Biochemist: Which surface of the target does the binder cover?

Structural biologist: A largely helical face of a phage tail assembly protein from Burkholderiaceae, mixing hydrophobic and charged side chains. All structures and binding changes here are computed, not measured.

Biochemist: The target sequence, possibly just one domain, is MKNKFVTYGDGYADVTLSRPLDVNGAKLSTIRLREPTVRDQLAASKVSSDDAEQEIALAANLSDIAPDDIKGLTSRDYTRVRQALLGFLD

The starting antibody Fv, numbered sequentially along each chain, is VH: QVQLVQSGAEVKKPGSSVKVSCKASGYTFIFFYTNWVRQAPGQGLEWMGRINLLLGKTDYNGKFKGRVTITADKSTSTAYMELSSLRSEDTAVYYCARQFGVITGLDYWGQGTLVTVSS VL: DIVMTQTPLSLPVTPGEPASISCRSSKSLVNSVGFTDLYWYLQKPGQSPQLLIYQVSNRFSGVPDRFSGSGSGTDFTLKISRVEAEDVGVYYCAQGLQFPYTFGGGTKVEIK

The two are predicted to dock like this:
């Protein structure tokens, strides 16, 4: 309905990637994001004064994937992750 | 439903100040920036500034040279914009709008508040 | 400040026909992590602006698929595949890369 690459479950969202992400030798075709809490948002806001870096930090924490690995997403796939994050916050 | 409801229209004299409120509902207020954007009659949109509600940190358009103050009251989920030393060219509709991080831009907007500055 | 230039300023259209609006920025809108901070808003007559497209090409919730955004770097386009009467209003592009955030001058879409 909102995004065909994002599937919501109870307290999480699964994001289908167009290109597998390499995380410590594993190829991930799906990223799971847990629903953010106030604490998660506060922690992300404190990582950097750069809004883009704050967003990367939030996605990394919610997926249990290192920030540097999250930066390995294509722009297309990271857009899907951002859409999933927006869908939690309404 | 996500809503931002603004205070009513105001008529002000040059040199005075105005404070516009923006009450948020239907979302977790502190997760989002609240932006202020104005529109002079028949003109386009002009960004004034925003507040980060978690940290209380503000970013301002330098065009206003410190005449704008943006604050928020977390307990009432209300943001405020105060514009001081009003001039006739400050006559405009003033909007609040919410923003999530760097993701969406300004996704929901208040209904607008007309501020008329005339002698 | 980043200058946002829209063309055309006025766009009369016949219902059912396509419409295209161009937006050019005075510098690249690609941010520090590789995303492009270009947005499209519609202000219908007598209403507040509403978000249509975020980050070049993503439709906001509830926006019909006849709206599409494209472009890269400094050159961007909003297309309406078949204009409907409810699409009239002023369209603004905007950048979210650096403060102050800035808007294009607007494109008024109207039925002829």

What's the predicted binding outcome of phenylalanine in place of VH Ile103?

Structural biologist: An improvement, making this the running best. In CDR-H3, isoleucine lies against target Glu55 and Arg82. Phenylalanine keeps Arg82 and trades Glu55 for Tyr78 and Thr79, where its broad ring probably packs better.

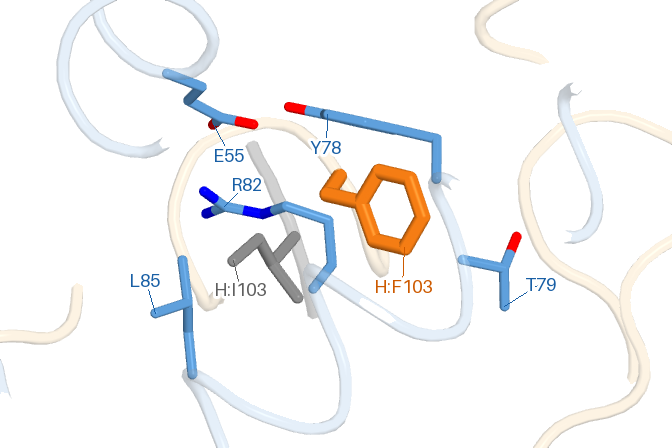
Phenylalanine (orange) in place of VH Ile103 (gray), with target Glu55, Tyr78, Thr79 and Arg82 (blue). Only one of the repeated predictions is pictured each time, with dashes for its possible hydrogen bonds; only those that persist from model to model count as bonds in the text.

Biochemist: Does arginine in place of VH Gly26 make a weaker binder?

Structural biologist: Not weaker, just equivalent in the prediction, so the running best stands. Both residues only graze target Asp90 from CDR-H1, and the added charge forms no salt bridge.

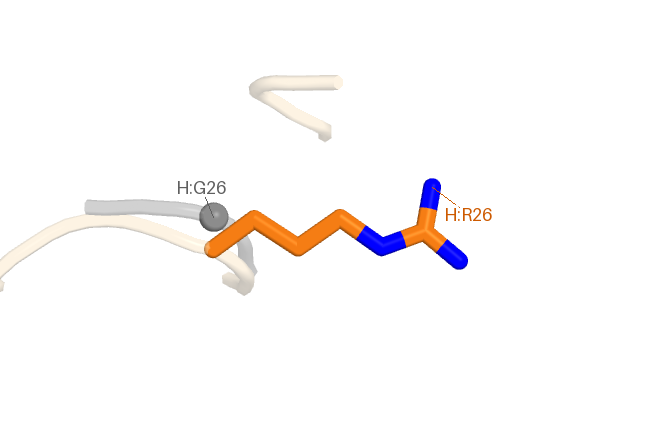
Arginine in place of VH Gly26, with no target residue close enough to draw.

Biochemist: Could phenylalanine in place of VH Leu54, with glutamine in place of VL Ser32, cost some grip?

Structural biologist: Yes, the predicted grip loosens sharply, and no reliable pose emerges. Leu54 in CDR-H2 rests on target Gln41 and Leu42, while Ser32 in CDR-L1 hydrogen-bonds to target Asp50. Either larger replacement might crowd its site.

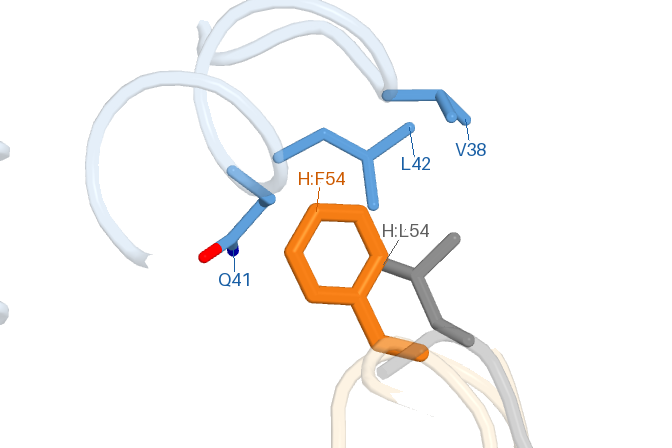
Phenylalanine in place of VH Leu54, laid onto the earlier pose, with target Val38, Gln41 and Leu42.

Biochemist: What comes of histidine in place of VL Val33 and aspartate in place of VL Asn58?

Structural biologist: A large reduction in predicted binding, with no dependable pose. Val33 nestles against target Ala52, Glu53 and Ile56, whereas Asn58 in CDR-L2 only skims target Ser75 and Thr79. A bulky polar ring may fit valine's site poorly, but the edits aren't separated.

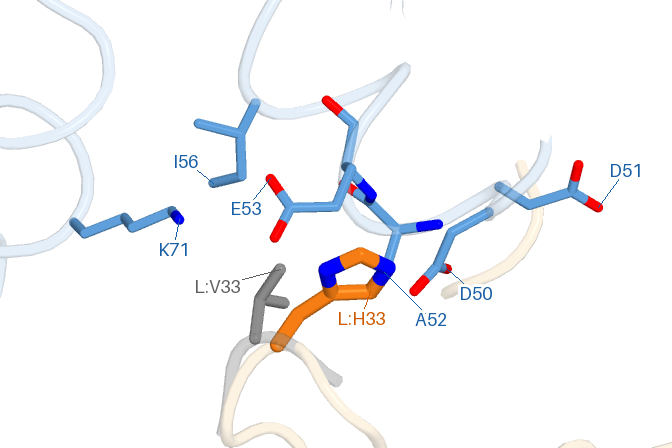
Histidine in place of VL Val33, laid onto the earlier pose, with target Ala52, Glu53 and Ile56.

Biochemist: I wonder whether tyrosine in place of VH Phe32 weakens binding.

Structural biologist: Yes, a far weaker binder is predicted, its placement uncertain. This CDR-H1 ring sits on target Leu86 and Leu89, which plausibly offer an added hydroxyl neither room nor a partner.

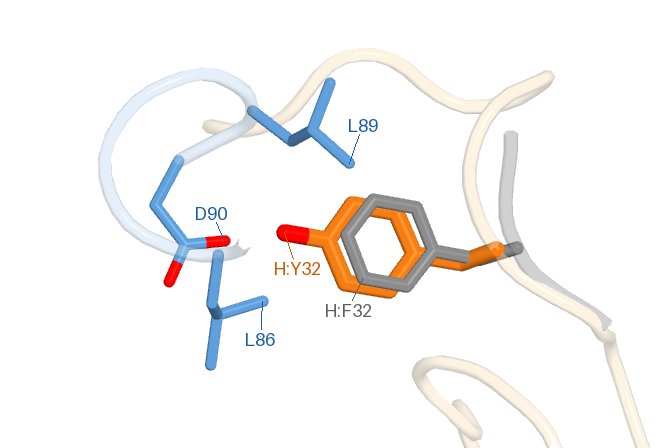
Tyrosine in place of VH Phe32, laid onto the earlier pose, with target Leu86, Leu89 and Asp90.

Biochemist: Could isoleucine in place of VL Val33 loosen the grip?

Structural biologist: Yes, greatly, in the prediction, and again no pose is trustworthy. Isoleucine is equally nonpolar and only a methylene larger. Taken with the histidine design, that suggests little spare room beside target Ala52 and Ile56.

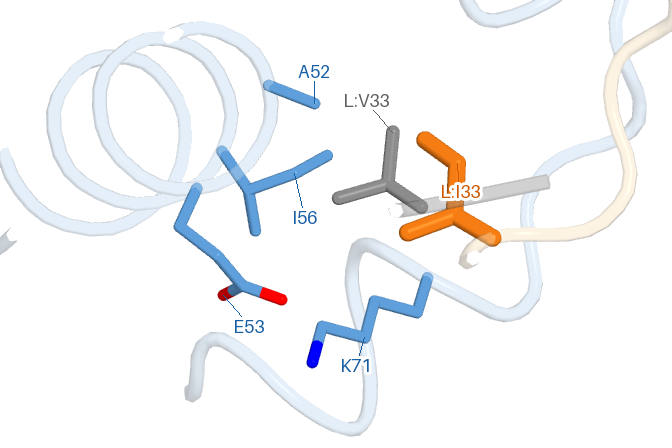
Isoleucine in place of VL Val33, with target Ala52, Glu53, Ile56 and Lys71.

Biochemist: What's the outcome of arginine in place of VH Gly26 together with alanine in place of VH Thr28?

Structural biologist: A predicted improvement, and both edits enter the running best. Thr28 hydrogen-bonds to the backbone of target Leu89; alanine merely brushes that residue, as does Arg26. VH Arg98 loses its salt bridge to target Asp90, while VL Phe35 and Gln55 gain packing on target Thr74 and Ser75, respectively. Arginine alone was neutral, so alanine or the pairing seems responsible, perhaps by letting the binder resettle.

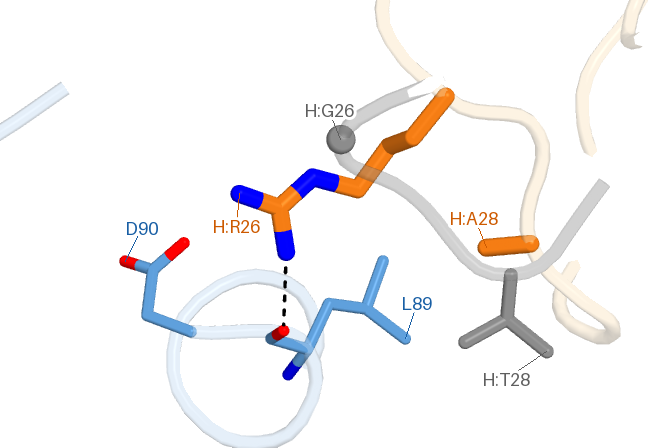
Arginine in place of VH Gly26 and alanine in place of VH Thr28, with target Leu89 and Asp90.

Biochemist: Is the binder weaker with methionine in place of VH Phe100?

Structural biologist: Stronger, in fact, by prediction, so the running best takes it. The CDR-H3 phenylalanine leans on target Arg82 and Leu86. Methionine keeps Leu86, adds Gln83 and makes a backbone hydrogen bond to Arg82. VH Tyr33 also gains a hydrogen bond to target Glu55, though VL Ser32 loses its own. A flexible chain may seat the loop better than a rigid ring.

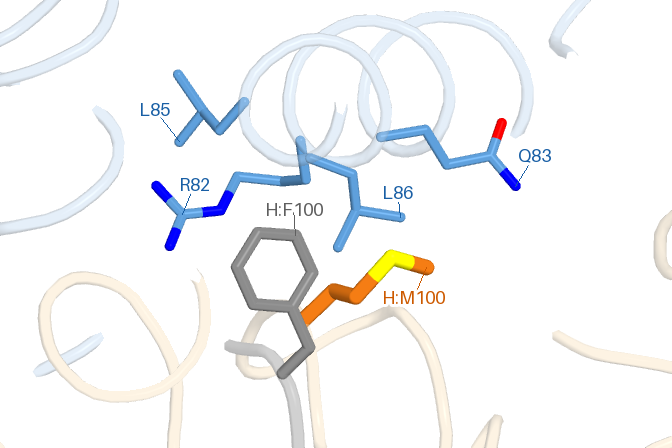
Methionine in place of VH Phe100, with target Arg82, Gln83, Leu85 and Leu86.

Biochemist: Could methionine in place of VH Tyr27 cost any grip?

Structural biologist: No, the predicted grip stays about as before, and the running best is unchanged. This CDR-H1 tyrosine hardly reaches target Leu89 and methionine makes no lasting contact, so little seems at stake.

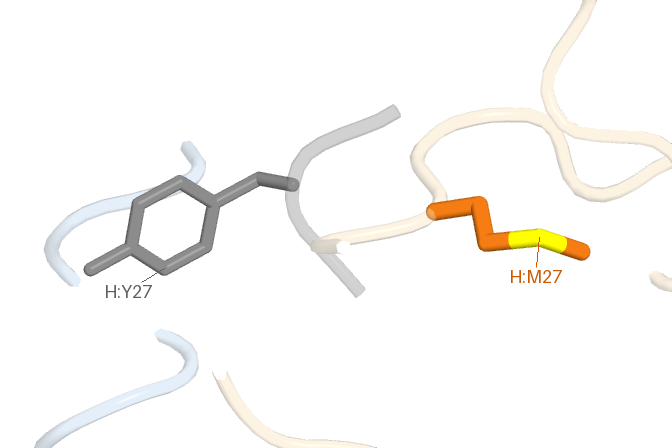
Methionine in place of VH Tyr27, the old binder laid onto the new pose, with no target residue close enough to draw.

Biochemist: What about alanine in place of VH Thr104 and methionine in place of VL Phe35?

Structural biologist: A large predicted reduction. Thr104 in CDR-H3 contacts target Thr79 and Arg82; alanine scarcely reaches Arg82. Phe35 in CDR-L1 spans target Leu73, Thr74, Ser75 and Tyr78; methionine retains only Tyr78. The pose shifts, and lost packing at either site could be to blame.

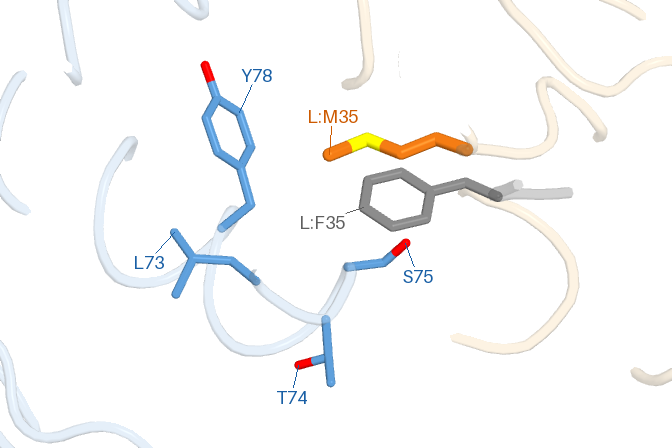
Methionine in place of VL Phe35, with target Leu73, Thr74, Ser75 and Tyr78.

Biochemist: Do alanine in place of VH Tyr27 and tyrosine in place of VH Phe29 make a weaker binder?

Structural biologist: No, a stronger one is predicted, and it becomes the running best. The pose shifts. Ala27 stays clear of the target, but where Phe29 had no stable contact, Tyr29 lies on target Leu85, Leu86 and Leu89 and hydrogen-bonds to Glu55. VH Ala28 gains a backbone hydrogen bond to target Gln41, while VH Phe32 leaves target Leu86. A ring for the leucines and a hydroxyl for the acid look well matched, though Ala27 may help the rearrangement.

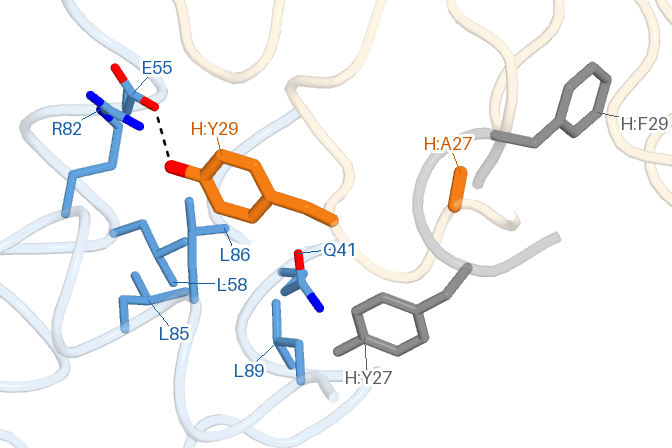
Alanine in place of VH Tyr27 and tyrosine in place of VH Phe29, the old binder laid onto the new pose, with target Glu55, Leu85, Leu86 and Leu89.

Biochemist: Could proline in place of VH Phe103 cost some grip?

Structural biologist: Yes, the modelled grip loosens greatly. Phenylalanine now bridges target Ala52, Ile56 and Tyr78; proline contacts only Tyr78 and Arg82, and VH Tyr29 loses its hydrogen bond. Proline probably underfills the site and may distort the loop.

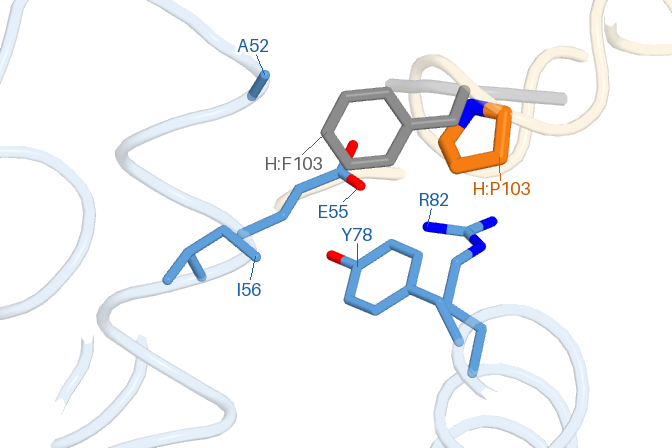
Proline in place of VH Phe103, with target Ala52, Ile56, Tyr78 and Arg82.

Biochemist: What's the outcome of phenylalanine in place of VH Ala28 and arginine in place of VH Tyr29?

Structural biologist: A reduction in predicted binding. The pose moves, and Phe28 loses alanine's backbone bond to target Gln41. Arg29 makes such a bond but gives up Glu55 and the leucine patch, which VH Ile30 partly takes over. A charge likely suits that patch poorly, although the bulk of Phe28 may also matter.

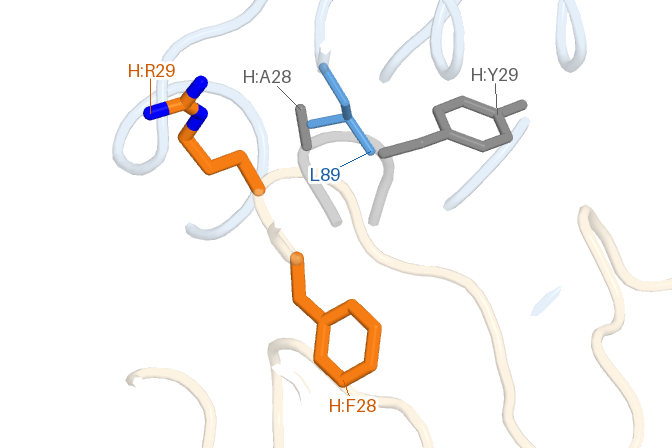
Phenylalanine in place of VH Ala28 and arginine in place of VH Tyr29, the old binder laid onto the new pose, with target Leu89.

Biochemist: Would asparagine in place of VH Phe31, with arginine in place of VH Gly101, weaken binding?

Structural biologist: Yes, it's predicted to be far weaker, without a credible pose. Phe31 in CDR-H1 covers target Gln54, Glu55 and Leu58, and Gly101 in CDR-H3 just grazes target Glu55 and Arg82. Asparagine sacrifices hydrophobic surface, and arginine might be crowded or repelled by Arg82; either could do it.

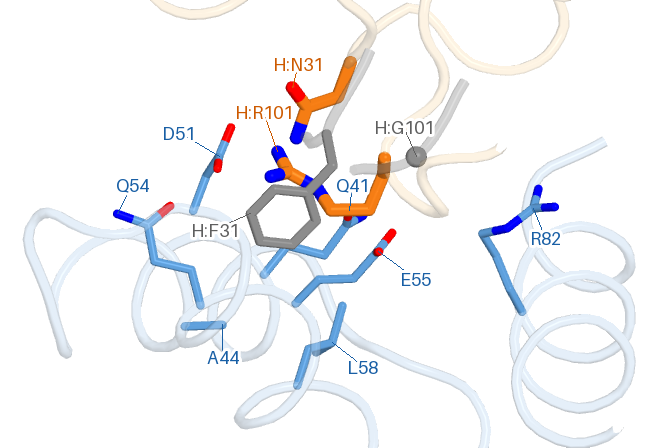
Asparagine in place of VH Phe31 and arginine in place of VH Gly101, laid onto the earlier pose, with target Gln54, Glu55, Leu58 and Arg82.

Biochemist: Could tyrosine in place of VH Phe31 loosen the grip?

Structural biologist: Yes, the computed grip loosens. Tyrosine adds a hydrogen bond to target Gln54 but loses Leu58, and VH Phe103 comes off target Ile56. The new bond apparently doesn't repay the lost hydrophobic packing.

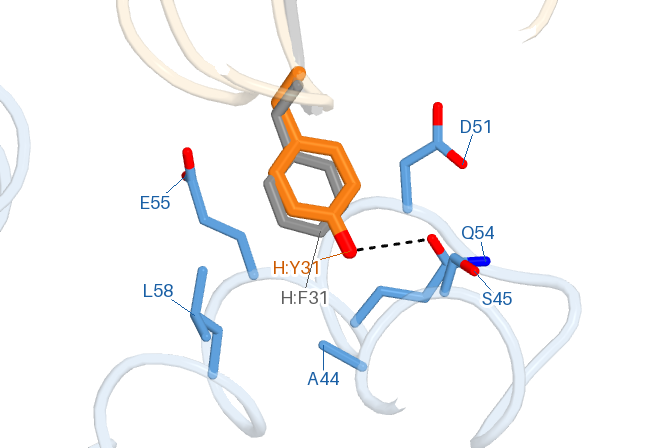
Tyrosine in place of VH Phe31, with target Gln54, Glu55 and Leu58.

Biochemist: What comes of methionine in place of VH Val102 and glutamate in place of VL Ser61?

Structural biologist: No meaningful shift is predicted, so neither is kept. In CDR-H3, methionine preserves valine's packing on target Asp51 and Ala52 and its backbone hydrogen bond to Glu55, though it no longer packs against Glu55. Neither serine nor glutamate engages the target from CDR-L2.

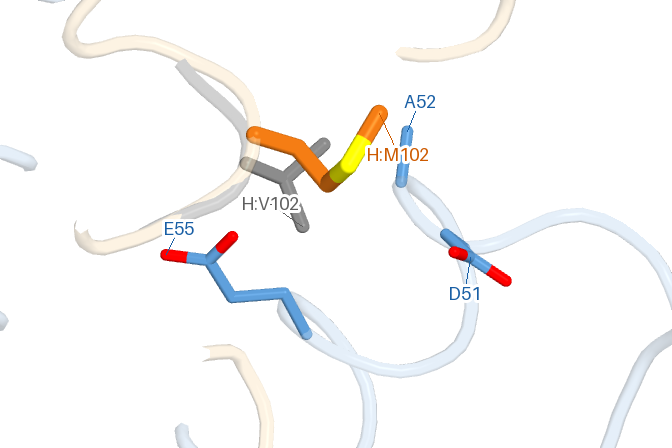
Methionine in place of VH Val102, with target Asp51, Ala52 and Glu55.

Biochemist: Does methionine in place of VH Phe31 make a weaker binder?

Structural biologist: Yes, far weaker in the prediction. Methionine keeps target Glu55 but swaps Gln54 and Leu58 for Leu85, while VH Tyr29 loses Leu85 and its hydrogen bond. Hydrophobicity alone seems insufficient; the plain aromatic ring may also hold its neighbors in position.

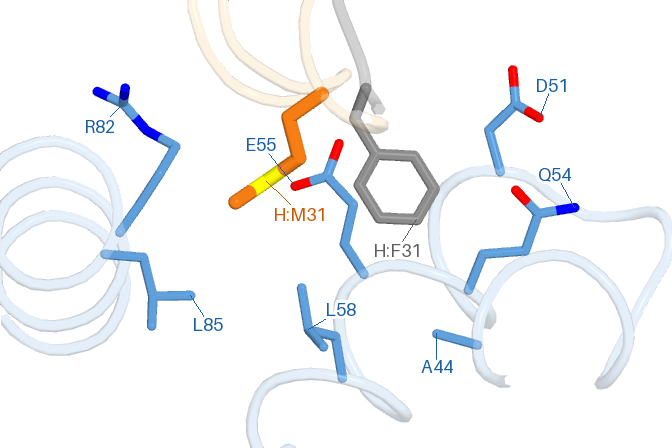
Methionine in place of VH Phe31, with target Gln54, Glu55, Leu58 and Leu85.

Biochemist: Which design is best overall?

Structural biologist: The one with VH Arg26, Ala27, Ala28, Tyr29, Met100 and Phe103, and VL unchanged. It has a confidently modelled interface and is predicted to bind far better than the start.

Its sequence is VH: QVQLVQSGAEVKKPGSSVKVSCKASRAAYIFFYTNWVRQAPGQGLEWMGRINLLLGKTDYNGKFKGRVTITADKSTSTAYMELSSLRSEDTAVYYCARQMGVFTGLDYWGQGTLVTVSS VL: DIVMTQTPLSLPVTPGEPASISCRSSKSLVNSVGFTDLYWYLQKPGQSPQLLIYQVSNRFSGVPDRFSGSGSGTDFTLKISRVEAEDVGVYYCAQGLQFPYTFGGGTKVEIK

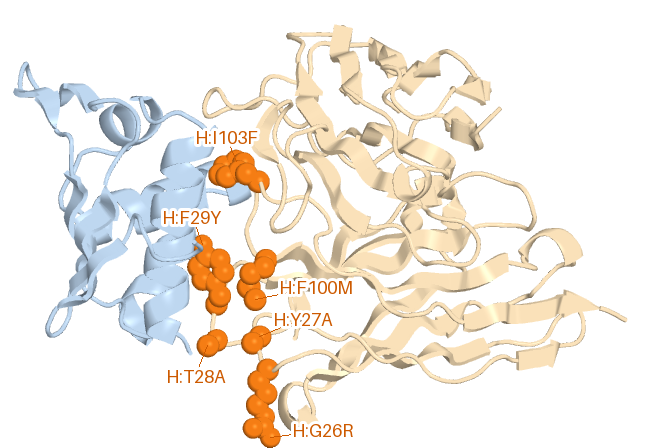
The final complex, target pale blue and binder pale orange, with side chains that differ from the start as orange spheres.

Biochemist: So what does this target want from a binder?

Structural biologist: The predictions favor well-fitted aromatic rings: VH Tyr29 across target Leu85, Leu86 and Leu89 with its hydroxyl on Glu55, VH Phe31 against Leu58, and VH Phe103 among Ala52, Ile56 and Tyr78. They favor flexible methionine at VH 100 near target Leu86, and compact valine at VL 33. VL Phe35 and VH Thr104 look worth keeping, though they were only changed together. Polar partners complete the interface: VH Arg50 and Tyr33 for target Asp51, VL Ser32 for target Asp50, and the backbone of VH Ala28 and Ile30 for target Gln41.

They disfavor enlarging VL Val33, putting proline at VH 103, replacing VH Phe31 and, at least in the earlier pose, adding a hydroxyl to VH Phe32. Above all, avoid trading snug hydrophobic packing for an extra hydrogen bond.